# An antibody Fv against a Sporomusa LexA family protein

The target is a LexA family protein from Sporomusa, possibly just one domain of it. The site covers its N-terminus, its first helix, and a nearby helix end and loop. All structures and binding effects here come from computation, not experiment.

Target sequence: MSKLSEIFTYLCEYPHSYSPSIREIGKAVGFHSSSTVHAYLQRLENQGFIKRQPGCPRCISVIRHK

Starting design: VH: EVHLQQSGPELVKPGASVKMSCKTSGYDFNEFAIHWMKQSHGKSLEWIGGIDLRKDEITYNQKFKVRATLTVGRSSSTAYMDLRSLTSEDSAVYYCVRSNKYTLNALNVWGAGTTVTVSS VL: DIVLTQSPGSLTVSLGQRATISCRASESLLDKGKNYLHWYQQKPGQSPKLLIYRATRLLFGIPARFNGSGSGTDFALTINPVEADDVATYFCQQAKKKPYTFGGGTKLEIK

Predicted structure:
Amino acid sequence: MSKLSEIFTYLCEYPHSYSPSIREIGKAVGFHSSSTVHAYLQRLENQGFIKRQPGCPRCISVIRHK
Amino acid sequence: EVHLQQSGPELVKPGASVKMSCKTSGYDFNEFAIHWMKQSHGKSLEWIGGIDLRKDEITYNQKFKVRATLTVGRSSSTAYMDLRSLTSEDSAVYYCVRSNKYTLNALNVWGAGTTVTVSS
Amino acid sequence: DIVLTQSPGSLTVSLGQRATISCRASESLLDKGKNYLHWYQQKPGQSPKLLIYRATRLLFGIPARFNGSGSGTDFALTINPVEADDVATYFCQQAKKKPYTFGGGTKLEIK
Repeated sequence: MSKLSEIFTYLCEYPHSYSPSIREIGKAVGFHSSSTVHAYLQRLENQGFIKRQPGCPRCISVIRHK
Repeated sequence: EVHLQQSGPELVKPGASVKMSCKTSGYDFNEFAIHWMKQSHGKSLEWIGGIDLRKDEITYNQKFKVRATLTVGRSSSTAYMDLRSLTSEDSAVYYCVRSNKYTLNALNVWGAGTTVTVSS
Repeated sequence: DIVLTQSPGSLTVSLGQRATISCRASESLLDKGKNYLHWYQQKPGQSPKLLIYRATRLLFGIPARFNGSGSGTDFALTINPVEADDVATYFCQQAKKKPYTFGGGTKLEIK
């Protein structure tokens, strides 16, 4: 299972109305570095699976297409 | 990438023991659970037991509790299963599998399996 | 232990048709609004692969032609349309109560 899939699944299953922080994502998927988490979030955003707001660390939206 | 590397095949005599390994990579070993599964040829899977590494908690399927021992090497990120007093019924593929709580303990990362053959 | 009964044991369909696999649990898998039922695909000579978690949640990267449904004690996996790559054995599995248990499997074949 790819790290990309791990992060996306965690985002989908986060139990709050706000998104997890970078720190929470890293811990949940077992990454040591926030720069690694940022890189995977950028890849998910580039592929159209999430949307983020600059300056809002808890504003990650999962984009669900049919 | 998250990967579970299992030790090679084992050919053993009845009554012997086998200790197999599962070396993990690509994630923080101490934050997840590792489970062991048995699959006899052409059959379904049986859960042998698991270690929740975050809670340092071991649970066994009662069917296997007497003959199976689960251990870990935290510094080597490796899980082990020792299976004792083997019979022909223990010939199977044994999988190590990682789960996580955010998918309600779905078994999302599987090793390739260790084949154990108990000679008659 | 929670018993999972899959039906049918084997299933042969034509390419492009719908395949439906049933899983029935001996007690409810629902806890706090969530179903502890997962589906796996195992191709010959390979490890099982997670397809669907929480009864209905499609894992990232799994084709949309796979669909999970049901709640409580009655669950189904639907493949529509069936493709050649879907030849495999499918298992349901519960993670509500230890020991975790699996259904007996359903072998899907193409005629």

Numbering runs sequentially along each chain. Binder residues are marked heavy or light, and each step edits the working design, the best so far.

## The heavy loops and the light-chain rim

Step 1 changes heavy glycine 26 to asparagine, phenylalanine 32 to methionine, arginine 98 to glutamate and tyrosine 102 to phenylalanine. The old residues, respectively, graze target Lys3 and Phe31, rest on Val29 and Gly30, pair with Glu6, and lie against Thr9 and Tyr10. Predicted recognition is poorer than in the working design, and no reliable pose emerges. Facing target Glu6 with another acid is a plausible but unisolated cause.

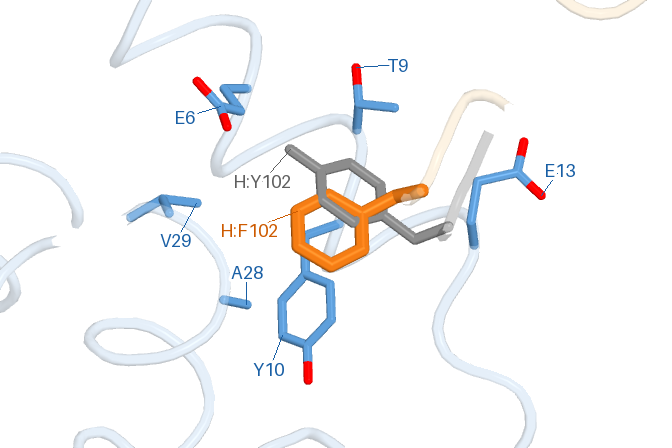
Heavy tyrosine 102 to phenylalanine near target Thr9 and Tyr10, with the old side chain gray, the new one orange and the target blue. The close-ups each come from a single predicted structure, whose polar contacts are dashed; only those that persist from model to model count as bonds in the text.

Step 2 changes only heavy glycine 26 to aspartate, where the glycine grazes target Lys3 and Phe31. The variant is predicted to engage the target more strongly and becomes the working design. The aspartate forms a salt bridge with target Lys3, the probable source of the gain. Heavy Val2 and Val109 also settle against target Lys3 and Met1, respectively.

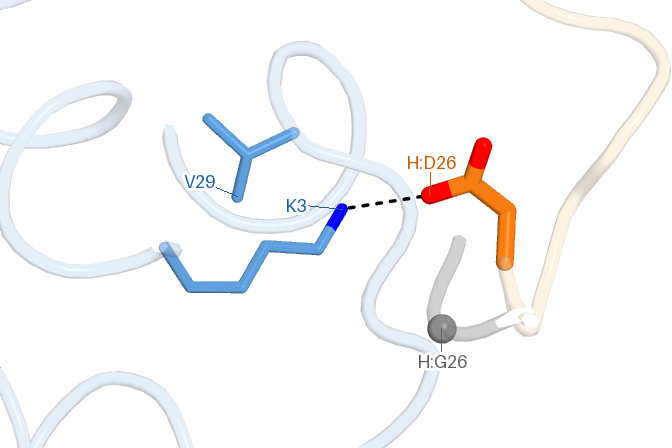
Heavy glycine 26 to aspartate, with target Lys3 and Val29.

Step 3 changes heavy aspartate 28 to threonine, phenylalanine 32 to arginine, tyrosine 102 to tryptophan and asparagine 108 to aspartate. The old residues, in order, touch target Gly30 and His32; Val29 and Gly30; Thr9, Tyr10 and Ala28; and Met1 and Glu6. The expected effect is stronger binding, and all four edits carry forward.

Heavy Thr28 meets target Val29, heavy Arg32 hydrogen-bonds to the target Ala28 backbone, and heavy Trp102 covers target Tyr10 and Ala28. Heavy Asp108 stays on target Met1 but trades a hydrogen bond to Glu6 for a like-charge approach. The broader ring and backbone bond may outweigh that cost, though no edit can be credited alone.

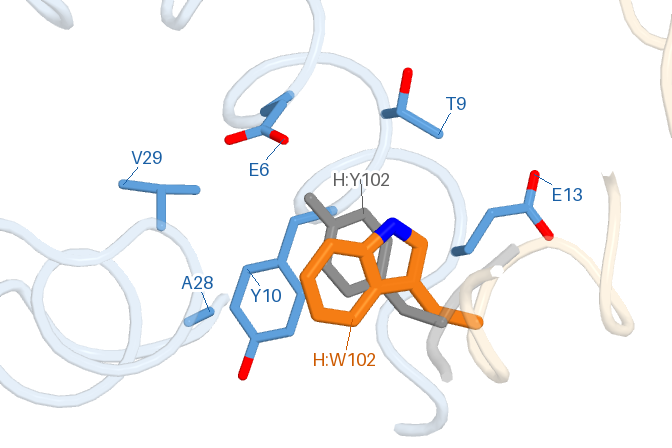
Heavy tyrosine 102 to tryptophan, with target Thr9, Tyr10 and Ala28.

Step 4 changes light glycine 33, which has no lasting hold on the target, to lysine. Modelled recognition is about equal to that of the working design, and the edit is dropped. The lysine finds no partner either.

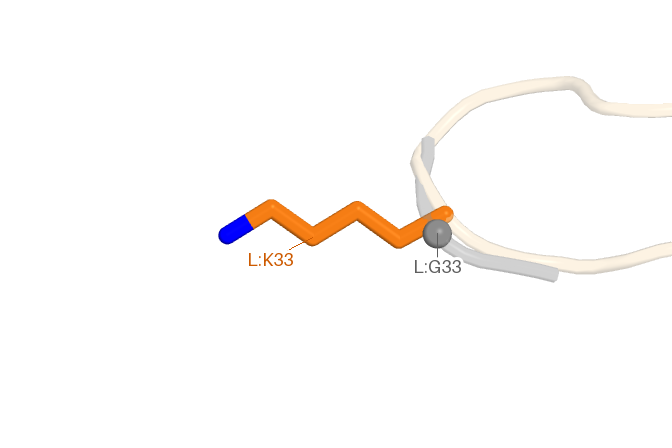
Light glycine 33 to lysine, with no target residue near enough to show.

## Around target Lys3, Glu6 and Ala28

Step 5 changes heavy aspartate 26 to valine and arginine 32 to asparagine. The aspartate pairs with target Lys3, and the arginine bonds to the target Ala28 backbone. The variant is predicted to bind far less strongly, so the working design stands. Neither replacement holds the target, and heavy Thr28 leaves target Val29. Valine lacks the charge and asparagine probably lacks the reach.

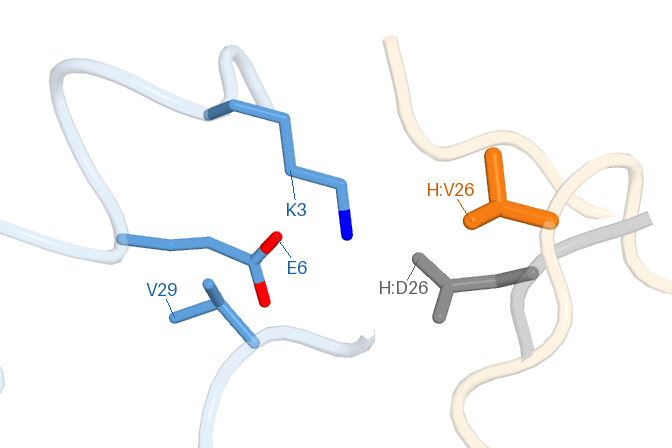
Heavy aspartate 26 to valine, with target Lys3, Glu6 and Val29.

Step 6 changes heavy arginine 32 to lysine and light phenylalanine 60 to isoleucine. The arginine bonds to target Ala28, while the ring lies among target Leu4, Ser5, Phe8, Leu44 and Phe49. The expected effect on binding is about nil, and neither edit is kept. The lysine retains the backbone bond and pairs with target Glu6, while the isoleucine loses both target leucines. A gain may be offsetting a loss.

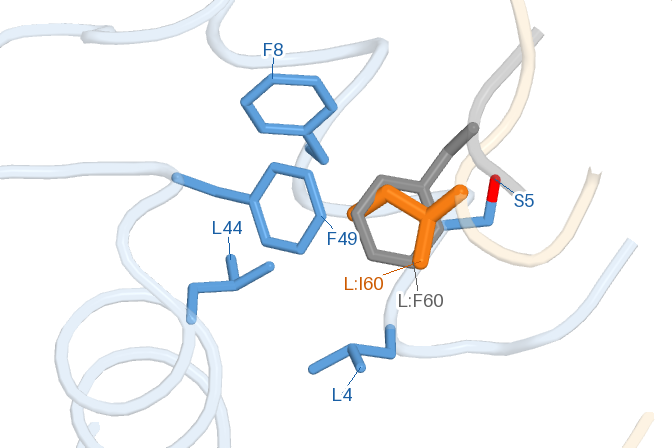
Light phenylalanine 60 to isoleucine, with target Leu4, Ser5, Phe8, Leu44 and Phe49.

Step 7 changes heavy arginine 32 to tyrosine and tryptophan 102 to phenylalanine. Both old residues touch target Ala28, and the tryptophan also covers Tyr10. Predicted recognition is far poorer, and the pair is discarded. The tyrosine hydrogen-bonds to target Glu6 instead of Ala28, and the phenylalanine keeps the tryptophan's partners. The lost positive charge, the smaller ring or both could be responsible.

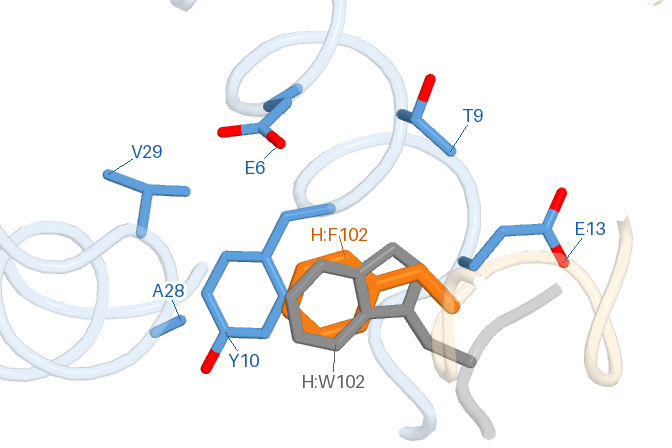
Heavy tryptophan 102 to phenylalanine, with target Tyr10, Ala28 and their neighbours.

Step 8 changes heavy aspartate 26 to valine and aspartate 108 to alanine. These acids touch target Lys3 and Met1, respectively, and both sit near Glu6. The variant is computed to engage the target much less strongly and is set aside. It has no dependable pose. Any relief of repulsion from target Glu6 apparently fails to repay what the acids provide.

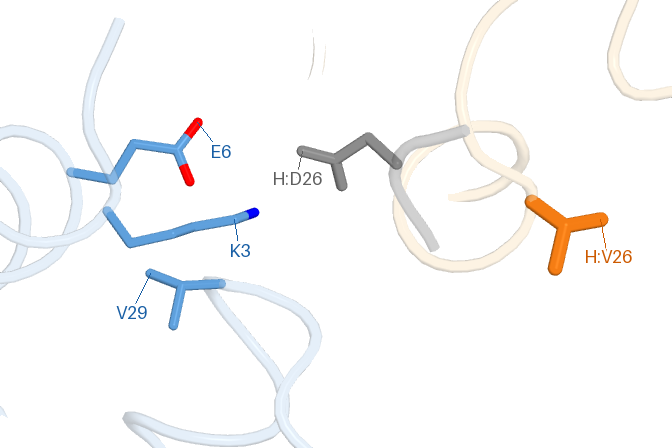
Heavy aspartate 26 to valine, laid onto the earlier design's pose, with target Lys3, Glu6 and Val29.

## Beside the target's Gly30 loop

Step 9 changes heavy tyrosine 27, which rests against target Gly30 and His32, to phenylalanine. Binding is expected to get neither stronger nor weaker, so the tyrosine stays. The new ring touches only target His32, suggesting that the hydroxyl and the Gly30 contact matter little.

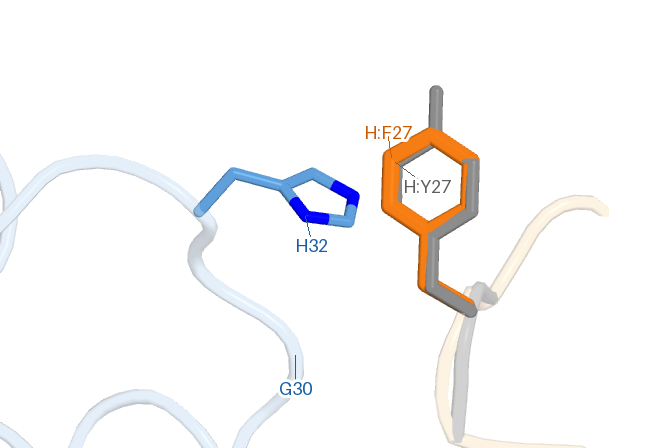
Heavy tyrosine 27 to phenylalanine, with target Gly30 and His32.

Step 10 changes heavy tyrosine 27 to alanine and lysine 101 to arginine. The tyrosine lies on target Gly30 and His32, while the lysine has no consistent partner. Modelled recognition improves, and both edits join the working design. The alanine only brushes target Gly30, the new arginine stays unengaged, and heavy Arg32 now sits near target Lys3. These contacts do not explain the gain, but the ring is evidently dispensable.

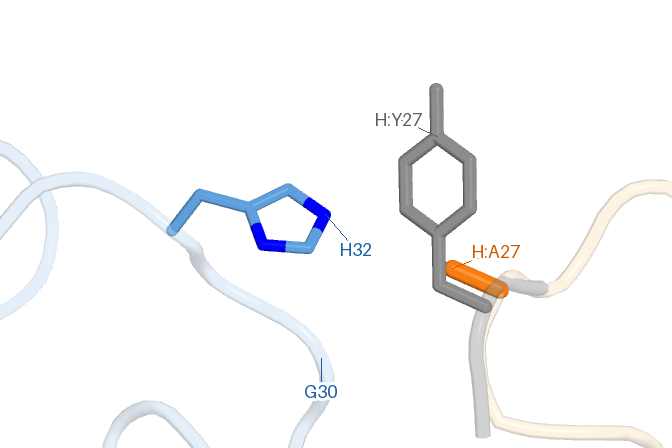
Heavy tyrosine 27 to alanine, with target Gly30 and His32.

## The first helix, from Lys3 to Glu13

Step 11 changes heavy aspartate 26 to phenylalanine and light phenylalanine 60 to tyrosine. The former pairs with target Lys3, and the latter occupies the patch around target Phe8. The variant is predicted to bind far less strongly and is not kept. The tyrosine retains the patch and adds a hydrogen bond to target Gln47, while heavy Phe26 holds nothing. The missing salt bridge is the likelier cause.

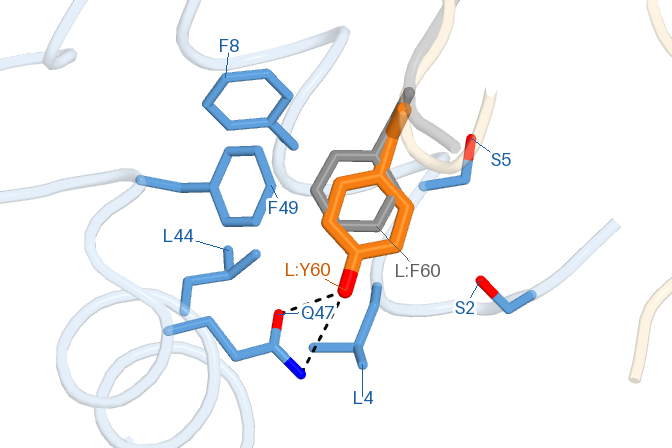
Light phenylalanine 60 to tyrosine, with target Leu4, Phe8, Leu44, Gln47 and Phe49.

Step 12 changes heavy aspartate 26 to glycine, arginine 98 to aspartate and aspartate 108 to serine, plus light arginine 54 to glycine. The old residues meet target Lys3, Glu6, Met1 and Glu13, respectively. The expected effect is much weaker binding, and the working design stands. The model cannot place this variant reliably, probably because salt bridges disappear all along the helix.

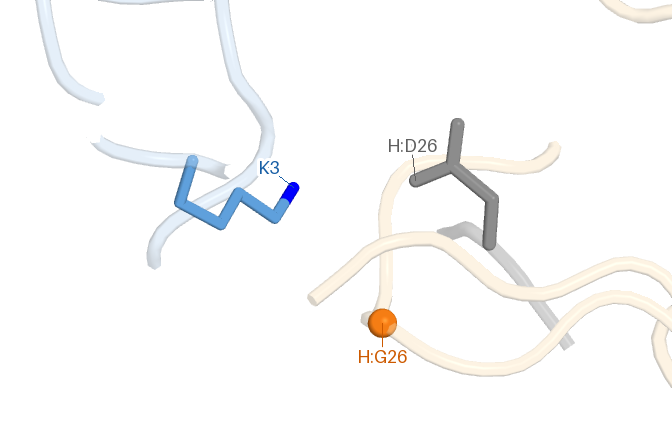
Heavy aspartate 26 to glycine, with target Lys3.

Step 13 changes heavy arginine 32 to lysine and light arginine 54 to histidine. In the working design, they form salt bridges with target Glu6 and Glu13, respectively. Predicted recognition is poorer, so both arginines stay. The lysine merely skims target Glu6 and Ala28, and the shorter, mostly neutral histidine lets go of Glu13. Lysine is tolerated in step 6, which points toward the histidine, although the lysine also makes looser contact here.

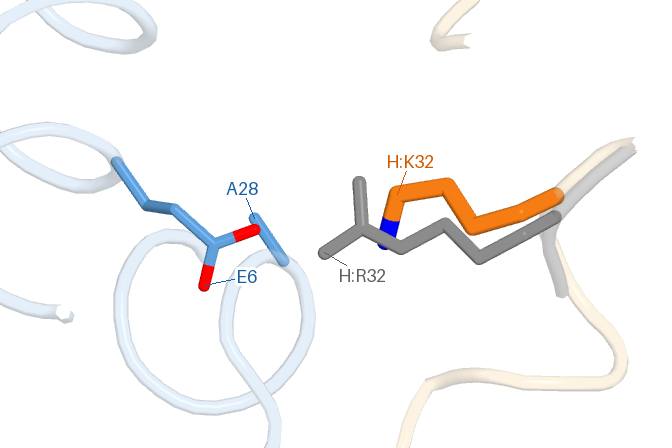
Heavy arginine 32 to lysine, with target Glu6 and Ala28.

## The periphery and the light-chain contact face

Step 14 changes light tyrosine 100, which makes no regular target contact, to phenylalanine. The variant is predicted to bind about as strongly as the working design and is not adopted. The new ring also stays clear of the target.

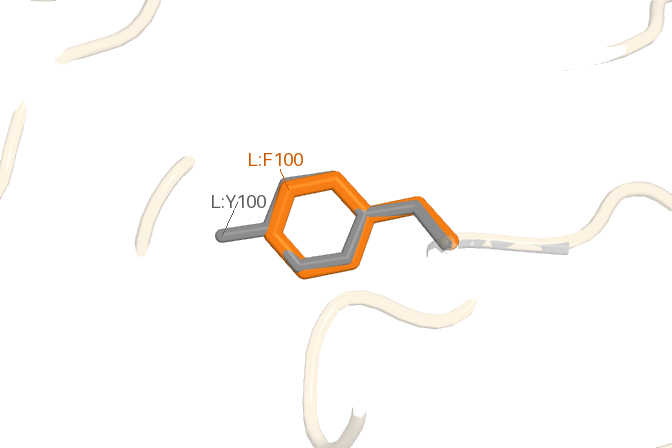
Light tyrosine 100 to phenylalanine, with no target residue within drawing range.

Step 15 changes heavy asparagine 100, also without a stable partner, to glutamine. The expected effect on binding is negligible, so the asparagine stays. The longer amide gains no hold, and heavy Val109 leaves target Met1 at no evident cost.

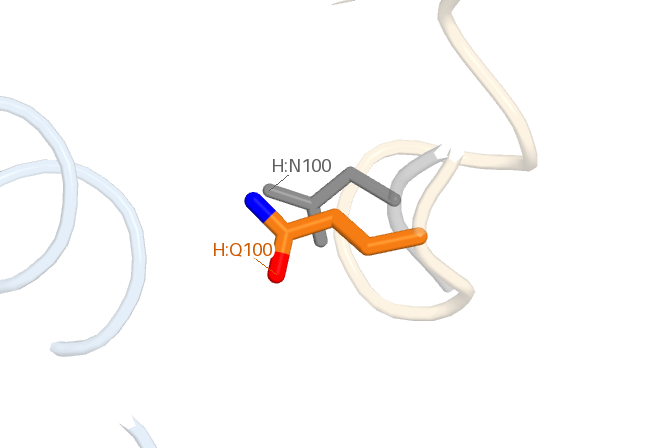
Heavy asparagine 100 to glutamine, with no target residue close enough to draw.

Step 16 changes light phenylalanine 60 to methionine, at the patch formed by target Leu4, Ser5, Phe8, Leu44 and Phe49. Modelled recognition is poorer, and the ring is retained. Methionine reaches the same residues, while heavy-chain contacts around target Met1 rearrange. Its flexible side chain may seat less firmly than a ring or the branched isoleucine of step 6.

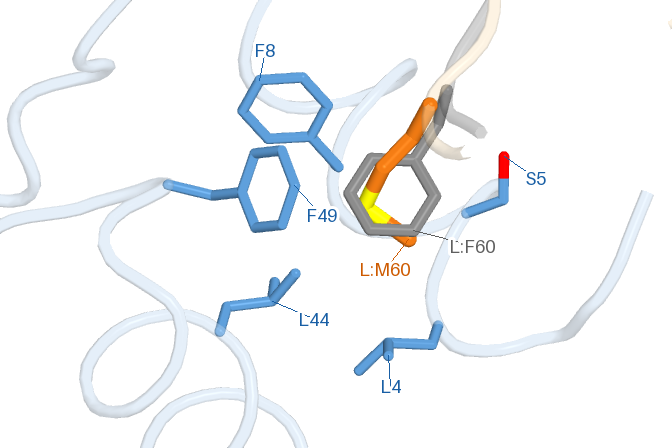
Light phenylalanine 60 to methionine, with target Leu4, Ser5, Phe8, Leu44 and Phe49.

Step 17 changes heavy isoleucine 34, which does not hold the target, to methionine. The variant is computed to bind about equally well and is not kept. The methionine likewise stays out of the interface, and heavy Val109 again slips off target Met1.

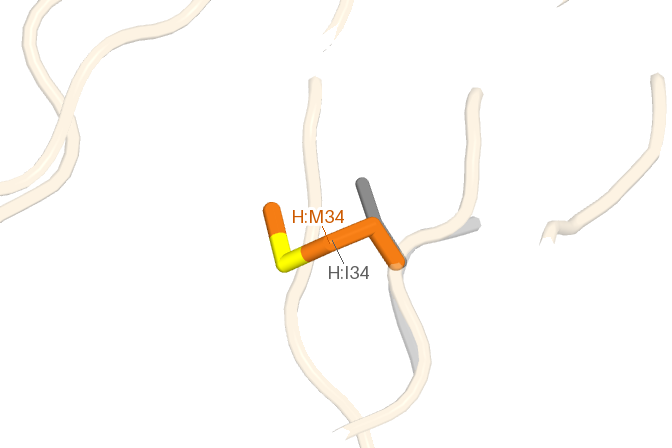
Heavy isoleucine 34 to methionine, with no target residue near enough to show.

Step 18 changes heavy alanine 27 to aspartate and aspartate 108 to leucine, plus light tyrosine 53 to asparagine and leucine 59 to valine. The alanine brushes target Gly30, the aspartate and leucine touch Met1, and the tyrosine lies on Thr9 and hydrogen-bonds to Glu13. The expected effect is much weaker binding, and the edits are dropped. No trustworthy pose results. Shortening both light-chain side chains may strip support from the helix, but their share is unknown.

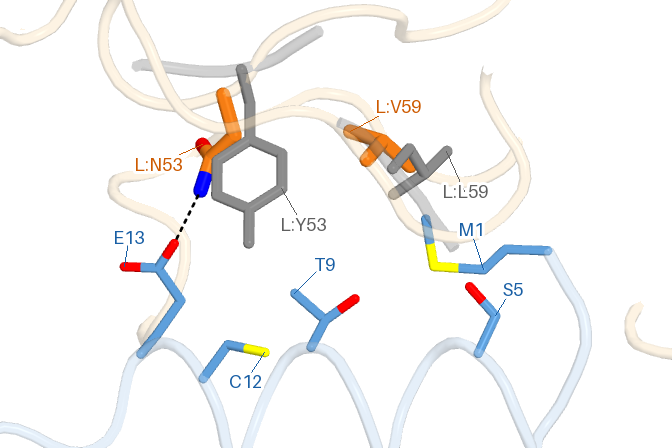
Light tyrosine 53 to asparagine and leucine 59 to valine, with target Met1, Thr9 and Glu13.

## The interface as a whole

The best design is the one from step 10, carrying heavy Asp26, Ala27, Thr28, Arg32, Arg101, Trp102 and Asp108. It is predicted to bind far better than the start, with moderate confidence in its interface.

Final design: VH: EVHLQQSGPELVKPGASVKMSCKTSDATFNERAIHWMKQSHGKSLEWIGGIDLRKDEITYNQKFKVRATLTVGRSSSTAYMDLRSLTSEDSAVYYCVRSNRWTLNALDVWGAGTTVTVSS VL: DIVLTQSPGSLTVSLGQRATISCRASESLLDKGKNYLHWYQQKPGQSPKLLIYRATRLLFGIPARFNGSGSGTDFALTINPVEADDVATYFCQQAKKKPYTFGGGTKLEIK

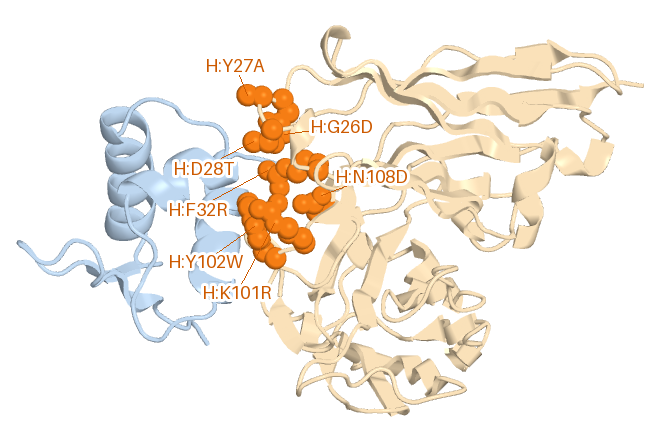
The final complex, with the target pale blue, the binder pale orange and side chains that differ from the start as orange spheres.

The predictions favor matching the charges along the target's first helix. Target Lys3 wants an acid at heavy 26, the only gain traced to a single edit. Target Glu6 suits long, positive side chains at heavy 32 and 98, and target Glu13 suits light Arg54 and Arg57 alongside Tyr53, though the evidence here comes from combined edits and modelled contacts.

They also favor phenylalanine at light 60 on the greasy patch around target Phe8, and tryptophan at heavy 102 over target Tyr10 and Ala28, the latter never tested alone. Heavy 27 can be small. Avoid removing the acid at heavy 26, placing an acid at heavy 98, shortening light Arg54 or using methionine at light 60. Single edits at positions that do not touch the target bring no predicted benefit here.